# Design review: a minibinder for Plasmodium COQ10

A phenylalanine set among the greasy side chains of a target helix was the landmark of this site. The target was the putative mitochondrial coenzyme Q-binding protein COQ10 homolog from Plasmodium, and the binder was a three-helix design of 63 residues. All structures and binding outcomes here were computed, not measured.

Target sequence: MRIVLLTKITSTVSMNTYKTSFNRRFSSFQNKFIKNKEIIYRNNVDIVCKSHIFFCTILNVDGYKHFLPYVTDSKITEKAERHFKAILQIENILFKEKYNSIIKFNYPTTITVSSEDSKLFNHLITRWIIKEKQNCINVDFYINFRLKNIIYQNFMNLYIKELGKKILYAFIKESQGNNLKNMDDFFPNLIKK

Starting binder: NKIEALREFIEFLQGYVDNLSDEEIEEVFKPYQEESGFDYPITREVLEFMISLLKEVLEEEEQ

Backbone model:
């Protein structure tokens, strides 16, 4: 038996083993961790901030590319009295995709962001509920989405808790910055009242 | 034990990174890339990124 032939045979068996092992181990791992087809994160926190400041931080979609994880482009494409439309780009090692969002809001308490059927998402829904308190605000943050890629969907189900924390804390940190100067240009009648 | 299962799965994925060439990794995962409709292959770099994120999850669960 030549060494070259043995190496070929061993490599072929190793490849089939790797393919078979991945299917088995991934299925077993999924059964222990993944119960839902949708990825869900929810958190409720008290933040030292004014409700109008935090609300406007969320609505400043043009700024997202500067502080949100994996957002590499973001632009408001339409402004209306009770909604915005926007285009966002998410980029990392796994993918680079653009998607459209509709941001519906009720100043200064409620923001709902939705993105329907795109190359990346079957759906994406984000909801913010802001309640004023004496020395702080209470923020209820909710994300619900489903990715079209089944491996990425299952993987994100494992990582969503960490990603959700990163997103929420990025908004909290941004709200403590100097974004107030731009709010009059963004919502001139809402902020002054 | 969910923490141990996650640790074992991380080590399992690391075995692919450690023992396969770039071409072999792409061959193993090609059916999954085609099934998803994504044009992005599952490469060594993709596996390494996923492993790094799962290690973050493991670290949070162990605290």
């Amino acid at each position: 038996m030549r060494i070259v032939l043995l190496t070929k045979i061993t490599s072929t068996v190793s490849m089939n083993t790797y393919k078979t092992s991945f299917n088995r181990r991934f299925s077993s791992f999924q059964n222990k961790f993944i119960k839902n087809k949708e990825i869900i994160y929810r958190n409720n926190v008290d933040i030292v901030c004014k409700s109008h400041i935090f609300f406007c931080t969320i609505l400043n979609v043009d700024g997202y590319k500067h502080f949100l994880p994996y957002v590499t482009d973001s632009k408001i494409t339409e402004k209306a009295e009770r909604h915005f439309k926007a285009i966002l780009q998410i980029e990392n090692i796994l993918f680079k995709e653009k998607y459209n969002s509709i941001i519906k809001f009720n100043y200064p308490t409620t923001i709902t962001v939705s993105s329907e059927d795109s190359k990346l998402f079957n759906h994406l829904i984000t909801r913010w509920i802001i309640k004023e308190k004496q020395n702080c605000i209470n923020v209820d943050f909710y994300i619900n989405f489903r990715l079209k890629n089944i491996i990425y969907q299952n993987f994100m189900n494992l990582y969503i808790k960490e990603l959700g924390k990163k997103i929420l804390y990025a908004f909290i940190k941004e709200s403590q910055g100097n974004n107030l100067k731009n709010m009059d240009d963004f919502f001139p009648n809402l902020i002054k009242k | 034990n969910k923490i141990e299962a996650l640790r074992e799965f991380i080590e399992f994925l690391q075995g692919y990174v450690d023992n396969l060439s770039d071409e072999e990794i792409e061959e193993v995962f090609k059916p999954y890339q085609e099934e998803s409709g994504f044009d992005y292959p599952i490469t060594r770099e993709v596996l390494e990124f996923m492993i790094s994120l799962l290690k973050e999850v493991l670290e949070e669960e162990e605290q």

In the starting model, binder helix 3 covered that phenylalanine, target Phe155, while helix 1 lay along target Phe22, Phe26, Phe29 and Phe33. The loop before helix 3 reached a target strand around Phe95. Each round tested a substitution on the template, the best design up to that point.

## Round 1: E24K

The verdict on E24K was reduced predicted binding. Glu24, in binder helix 2, had hydrogen-bonded to target Ser11 and rested against Met15. Lysine reversed the charge and removed a hydrogen-bond acceptor, which may have mattered, but the variant could not be placed reliably on the target.

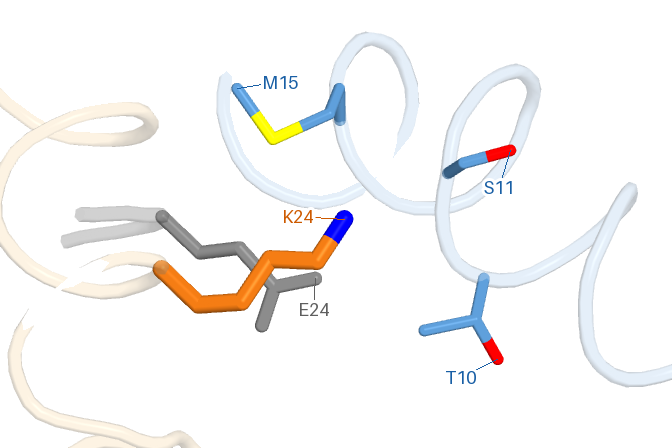
E24K near target Ser11 and Met15, with the old side chain gray, the new one orange and target residues blue. Only one of the repeated predictions is pictured each time, with dashes for its possible hydrogen bonds; a bond that most other predictions lack is treated as absent in the text.

## Round 2: N19Y

Predicted affinity for the N19Y variant went down. Asn19, in binder helix 1, had formed a hydrogen bond with target Tyr18. A bulky ring might not reproduce that short polar link, although the new complex was too uncertain to show this.

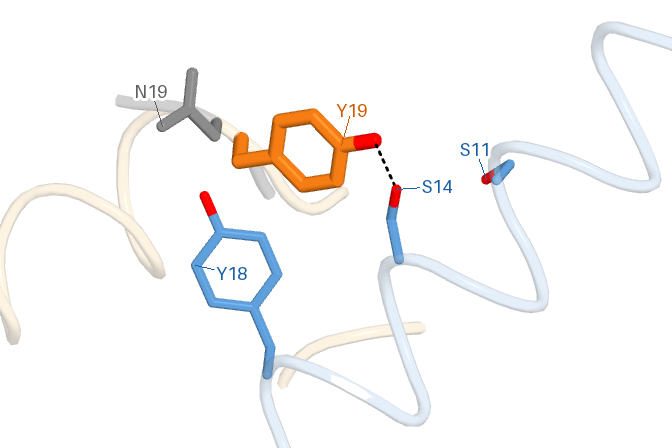
N19Y beside target Ser11, Ser14 and Tyr18.

## Round 3: V57L

According to the prediction, V57L made the binder worse at holding the target. Val57, in binder helix 3, had leaned on target Tyr159. Leucine kept the hydrophobic character and added length, but no dependable structure emerged to explain the loss.

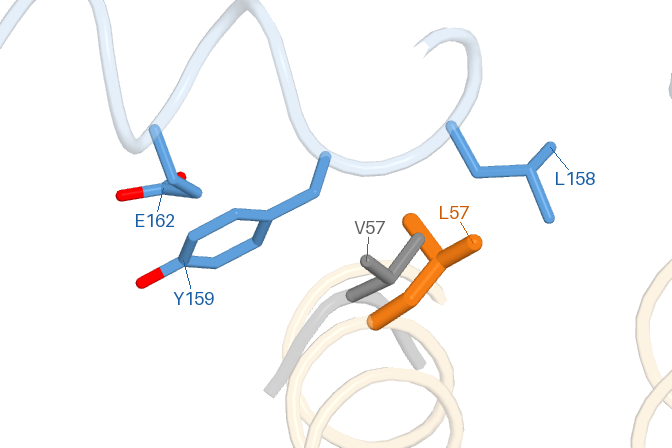
V57L near target Leu158, Tyr159 and Glu162.

## Round 4: Y40G

For Y40G, the computed verdict was weaker binding. Binder loop residue Tyr40 had lain against target Phe95 and Glu97, hydrogen-bonding to Glu97 and the Lys96 backbone. Glycine removed the side chain and probably loosened the loop; the variant's placement was unresolved.

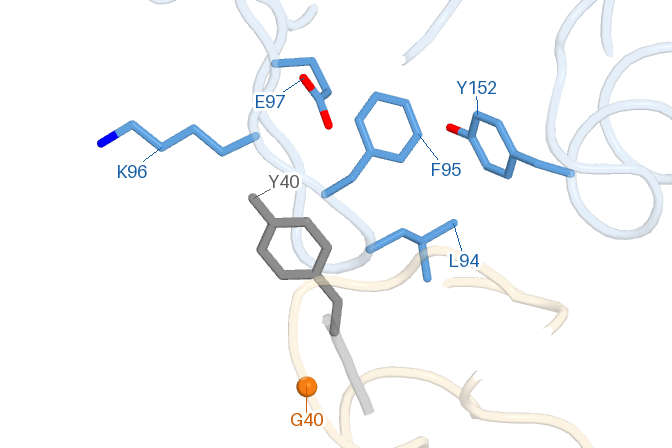
Y40G beside target Phe95, Lys96 and Glu97.

## Round 5: L53F

Predicted affinity fell with L53F. Leu53, in binder helix 3, had nestled against target Phe155 and Tyr159. A rigid ring may have crowded these aromatic neighbors, though the modelled complex was not reliable enough to tell. The starting design remained the template.

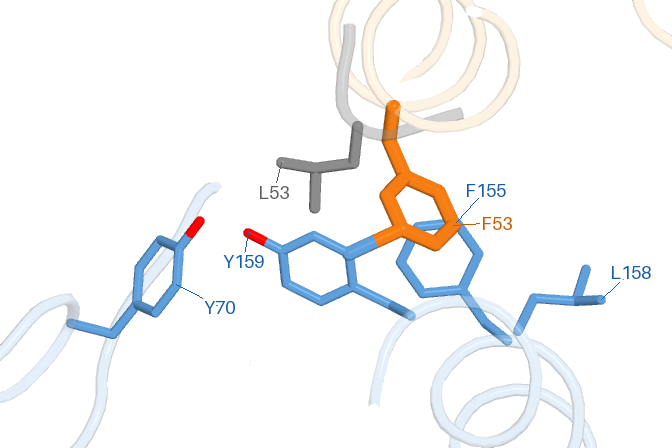
L53F among target Tyr70, Phe155 and Tyr159.

## Round 6: I42V

I42V was predicted to make the binder better at holding the target, and it was carried forward. In the binder loop, Ile42 had touched target Ile151, whereas valine met both Ile151 and Tyr152. The backbone of binder Pro41 also gained a hydrogen bond to target Tyr152, and binder Tyr32 reached target Ile150. Trimming a carbon plausibly let the loop settle closer while staying hydrophobic.

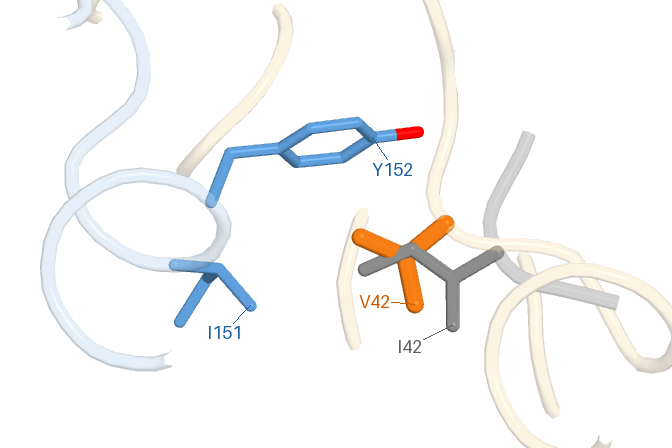
I42V beside target Ile151 and Tyr152.

## Round 7: F38L

The verdict on F38L was sharply reduced predicted binding. Phe38, in the binder loop, had contacted target Leu120, Lys148, Asn149 and Tyr152, a partly polar patch. The leucine variant had no trustworthy docked arrangement, leaving the size of the loss unexplained.

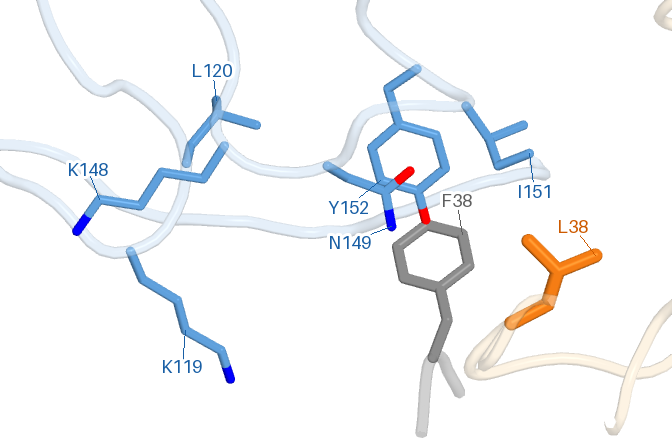
F38L near target Leu120, Lys148, Asn149 and Tyr152.

## Round 8: F38N

Predicted affinity for the F38N variant went up, and it became the template. Asparagine gave up the phenylalanine's contacts and made no lasting ones itself. Binder Tyr40, however, gained packing against target Lys119 and Leu120 and a hydrogen bond from its backbone to Asn149. Since the similarly sized leucine had fared badly, asparagine's polarity or backbone preferences may have helped the loop rearrange.

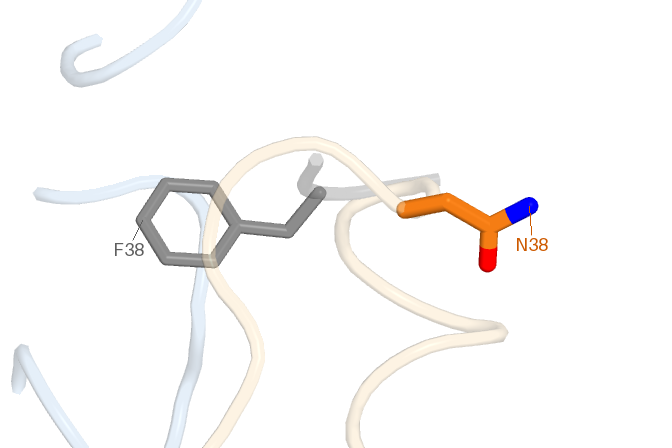
F38N with the old binder laid onto the new pose and no target residue near enough to draw.

## Round 9: V46A

According to the prediction, V46A strengthened the binder's hold, so it was kept. Val46, in binder helix 3, had touched target Leu94 and Tyr152; alanine retained only Tyr152. Binder Tyr40 gained packing against target Lys96 and lost it against Tyr152. The smaller residue may have eased the loop toward the strand, though the contacts gave no clear cause.

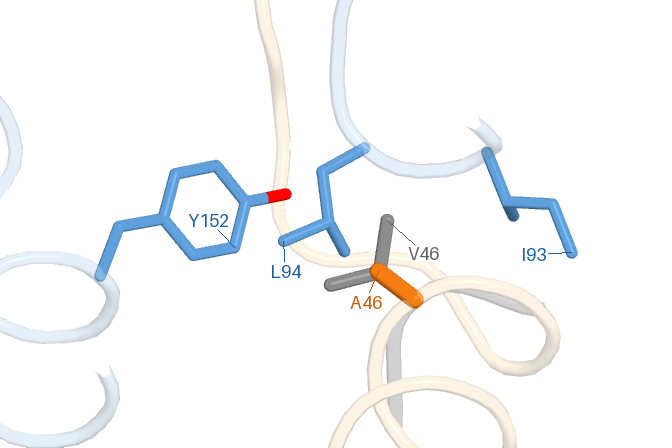
V46A near target Ile93, Leu94 and Tyr152.

## Round 10: Y40K

The computed verdict on Y40K was reduced binding. Lysine formed a salt bridge with target Glu91, bonded to the Asn92 backbone and lay against Leu94 and Phe95. It lost the tyrosine's hydrogen bonds to target Lys96 and Glu97 and its contact with Leu120. The new charge pair apparently could not replace the ring's fit.

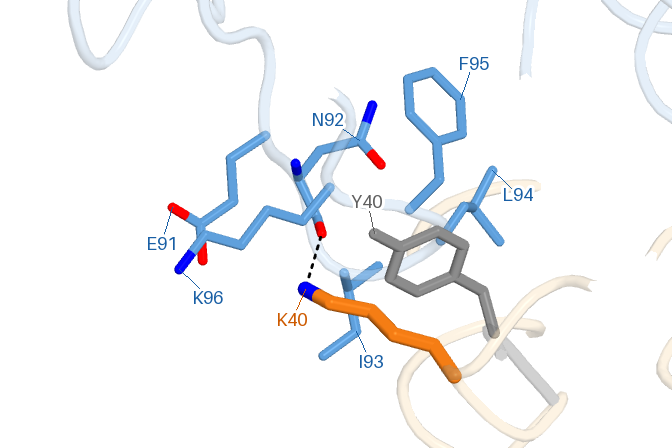
Y40K near target Glu91, Asn92 and Phe95, with the old binder laid onto the new pose.

## Round 11: Y40H

Predicted affinity for the Y40H variant dropped. Histidine preserved contact with target Phe95 and a hydrogen bond to Glu97, but no longer engaged Lys96 or Leu120. The smaller ring seemed to do only part of tyrosine's job.

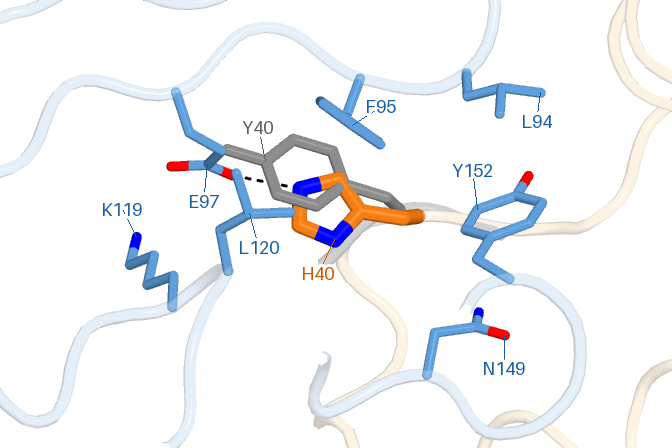
Y40H beside target Phe95, Glu97 and Leu120.

## Round 12: V57L

On the updated template, V57L was predicted to hold the target about equally well, and valine stayed. Binder Val57 had rested against target Tyr159 and Glu162, whereas leucine merely grazed them and Leu158. The contrast with round 3 suggested that its cost depended on the rest of the binder.

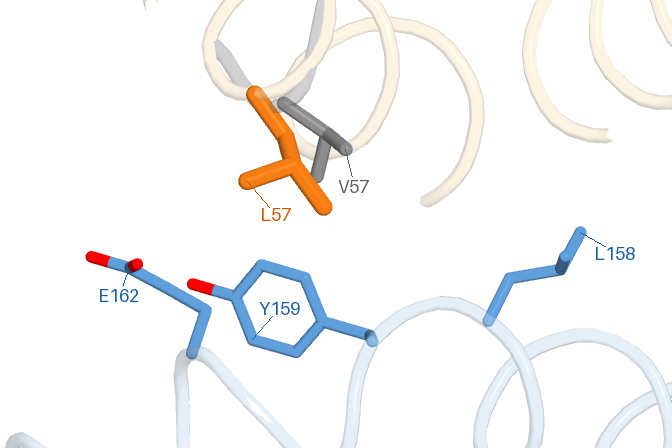
V57L alongside target Leu158, Tyr159 and Glu162.

## Round 13: L54R

The verdict on L54R was much weaker predicted binding. Leu54, in binder helix 3, had covered target Phe155 and Leu158. No credible complex emerged with arginine, whose charge would probably be costly to bury against that nonpolar surface.

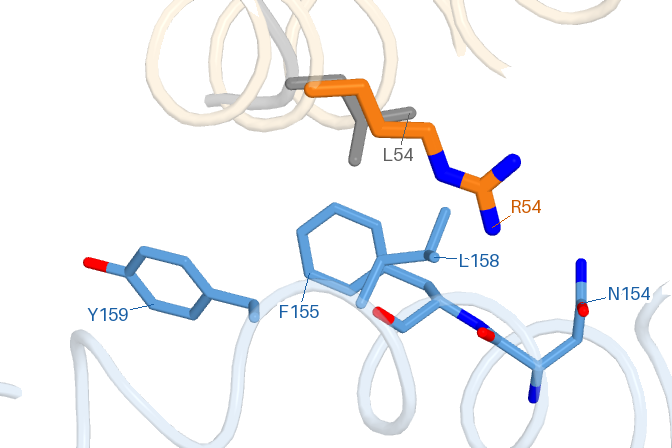
L54R near target Phe155 and Leu158.

## Round 14: Y40E

Predicted affinity fell steeply with Y40E. Glutamate lost the tyrosine's grip on target Phe95, Lys96, Glu97 and Leu120 and found no stable partner. Repulsion from target Glu97 may have compounded the loss of the ring.

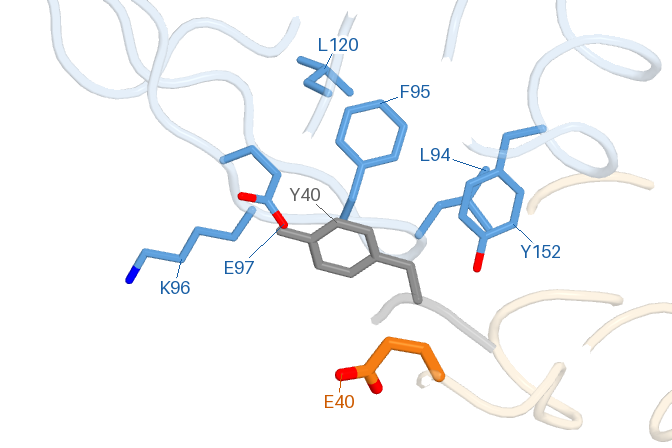
Y40E with target Phe95, Lys96, Glu97 and Leu120.

## Round 15: L53Y

According to the prediction, L53Y made the binder far worse at holding the target. Tyrosine kept the leucine's contacts with target Phe155 and Tyr159, reached Glu162 and bonded to the Leu158 backbone. Among other shifts, however, binder Phe9 lost target Leu158 and binder Phe49 lost target Tyr70. As with L53F, a ring here may have disturbed the surrounding fit.

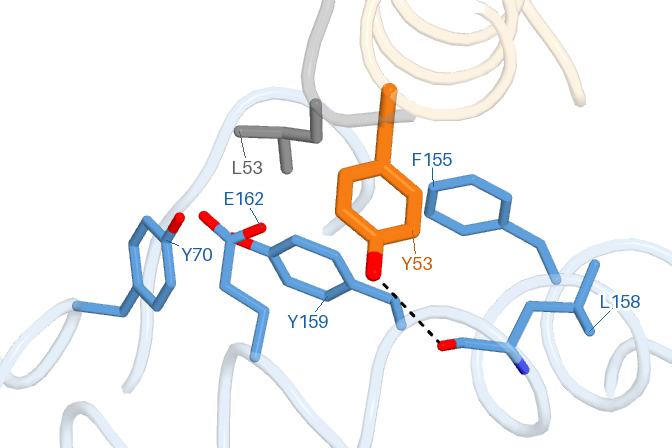
L53Y among target Phe155, Leu158, Tyr159 and Glu162.

## Round 16: G15I

The verdict on G15I was improved predicted binding, and the substitution joined the template. Gly15, in binder helix 1, had only brushed target Tyr18, while isoleucine settled against Phe22 and Arg25. Binder Phe12 exchanged contact with target Arg25 for Phe33. The added side chain probably filled unused space, and replacing glycine may also have steadied the helix.

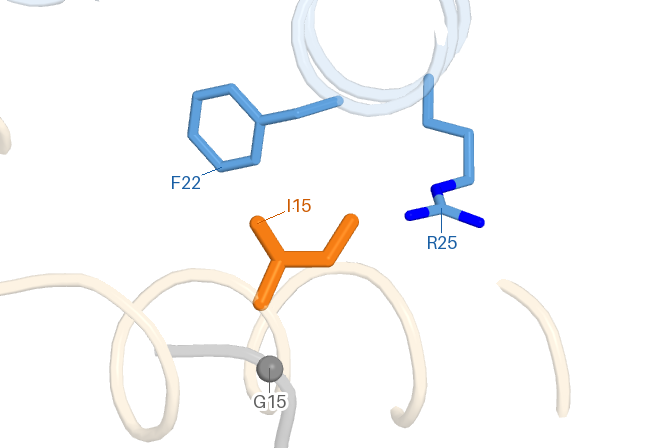
G15I beside target Phe22 and Arg25.

## Round 17: N38L

Predicted affinity for the N38L variant went down, so asparagine stayed. Unlike asparagine, leucine touched target Lys119, Asn149 and Tyr152, but binder Tyr40 lost packing against target Glu97, as did binder Ile15 against target Arg25. The local gains seemed to come at the expense of more useful contacts.

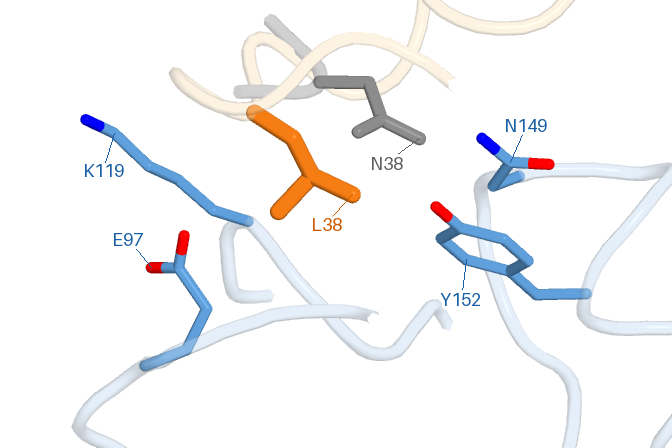
N38L near target Lys119, Asn149 and Tyr152, with the old binder laid onto the new pose.

## The resulting design

The best design carried G15I/F38N/I42V/V46A. It was predicted to bind far better than the start, with a confidently modelled interface.

Final binder: NKIEALREFIEFLQIYVDNLSDEEIEEVFKPYQEESGNDYPVTREALEFMISLLKEVLEEEEQ

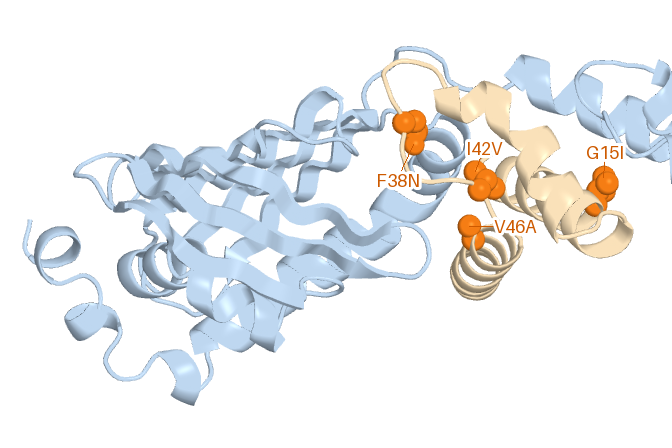
The whole final complex, with the target pale blue, the binder pale orange and the substituted side chains as orange spheres.

## What this target wanted

The predictions favored leucines at binder positions 53 and 54, against target Phe155, Leu158 and Tyr159. They disfavored rings at 53 and arginine at 54, and lengthening Val57 brought no benefit. On helix 1, they preferred hydrophobic Ile15 to glycine opposite target Phe22. Binder Phe9, Phe12, Tyr16, Phe49 and Met50 supplied further packing but were never varied.

In the binder loop, the predictions favored Tyr40, which combined aromatic packing with hydrogen bonds to target Lys96 and Glu97. Every replacement tried was worse, glutamate markedly so. Around it, they favored smaller residues: valine at 42, alanine at 46 and polar asparagine at 38, where leucine was best avoided even when it added contacts.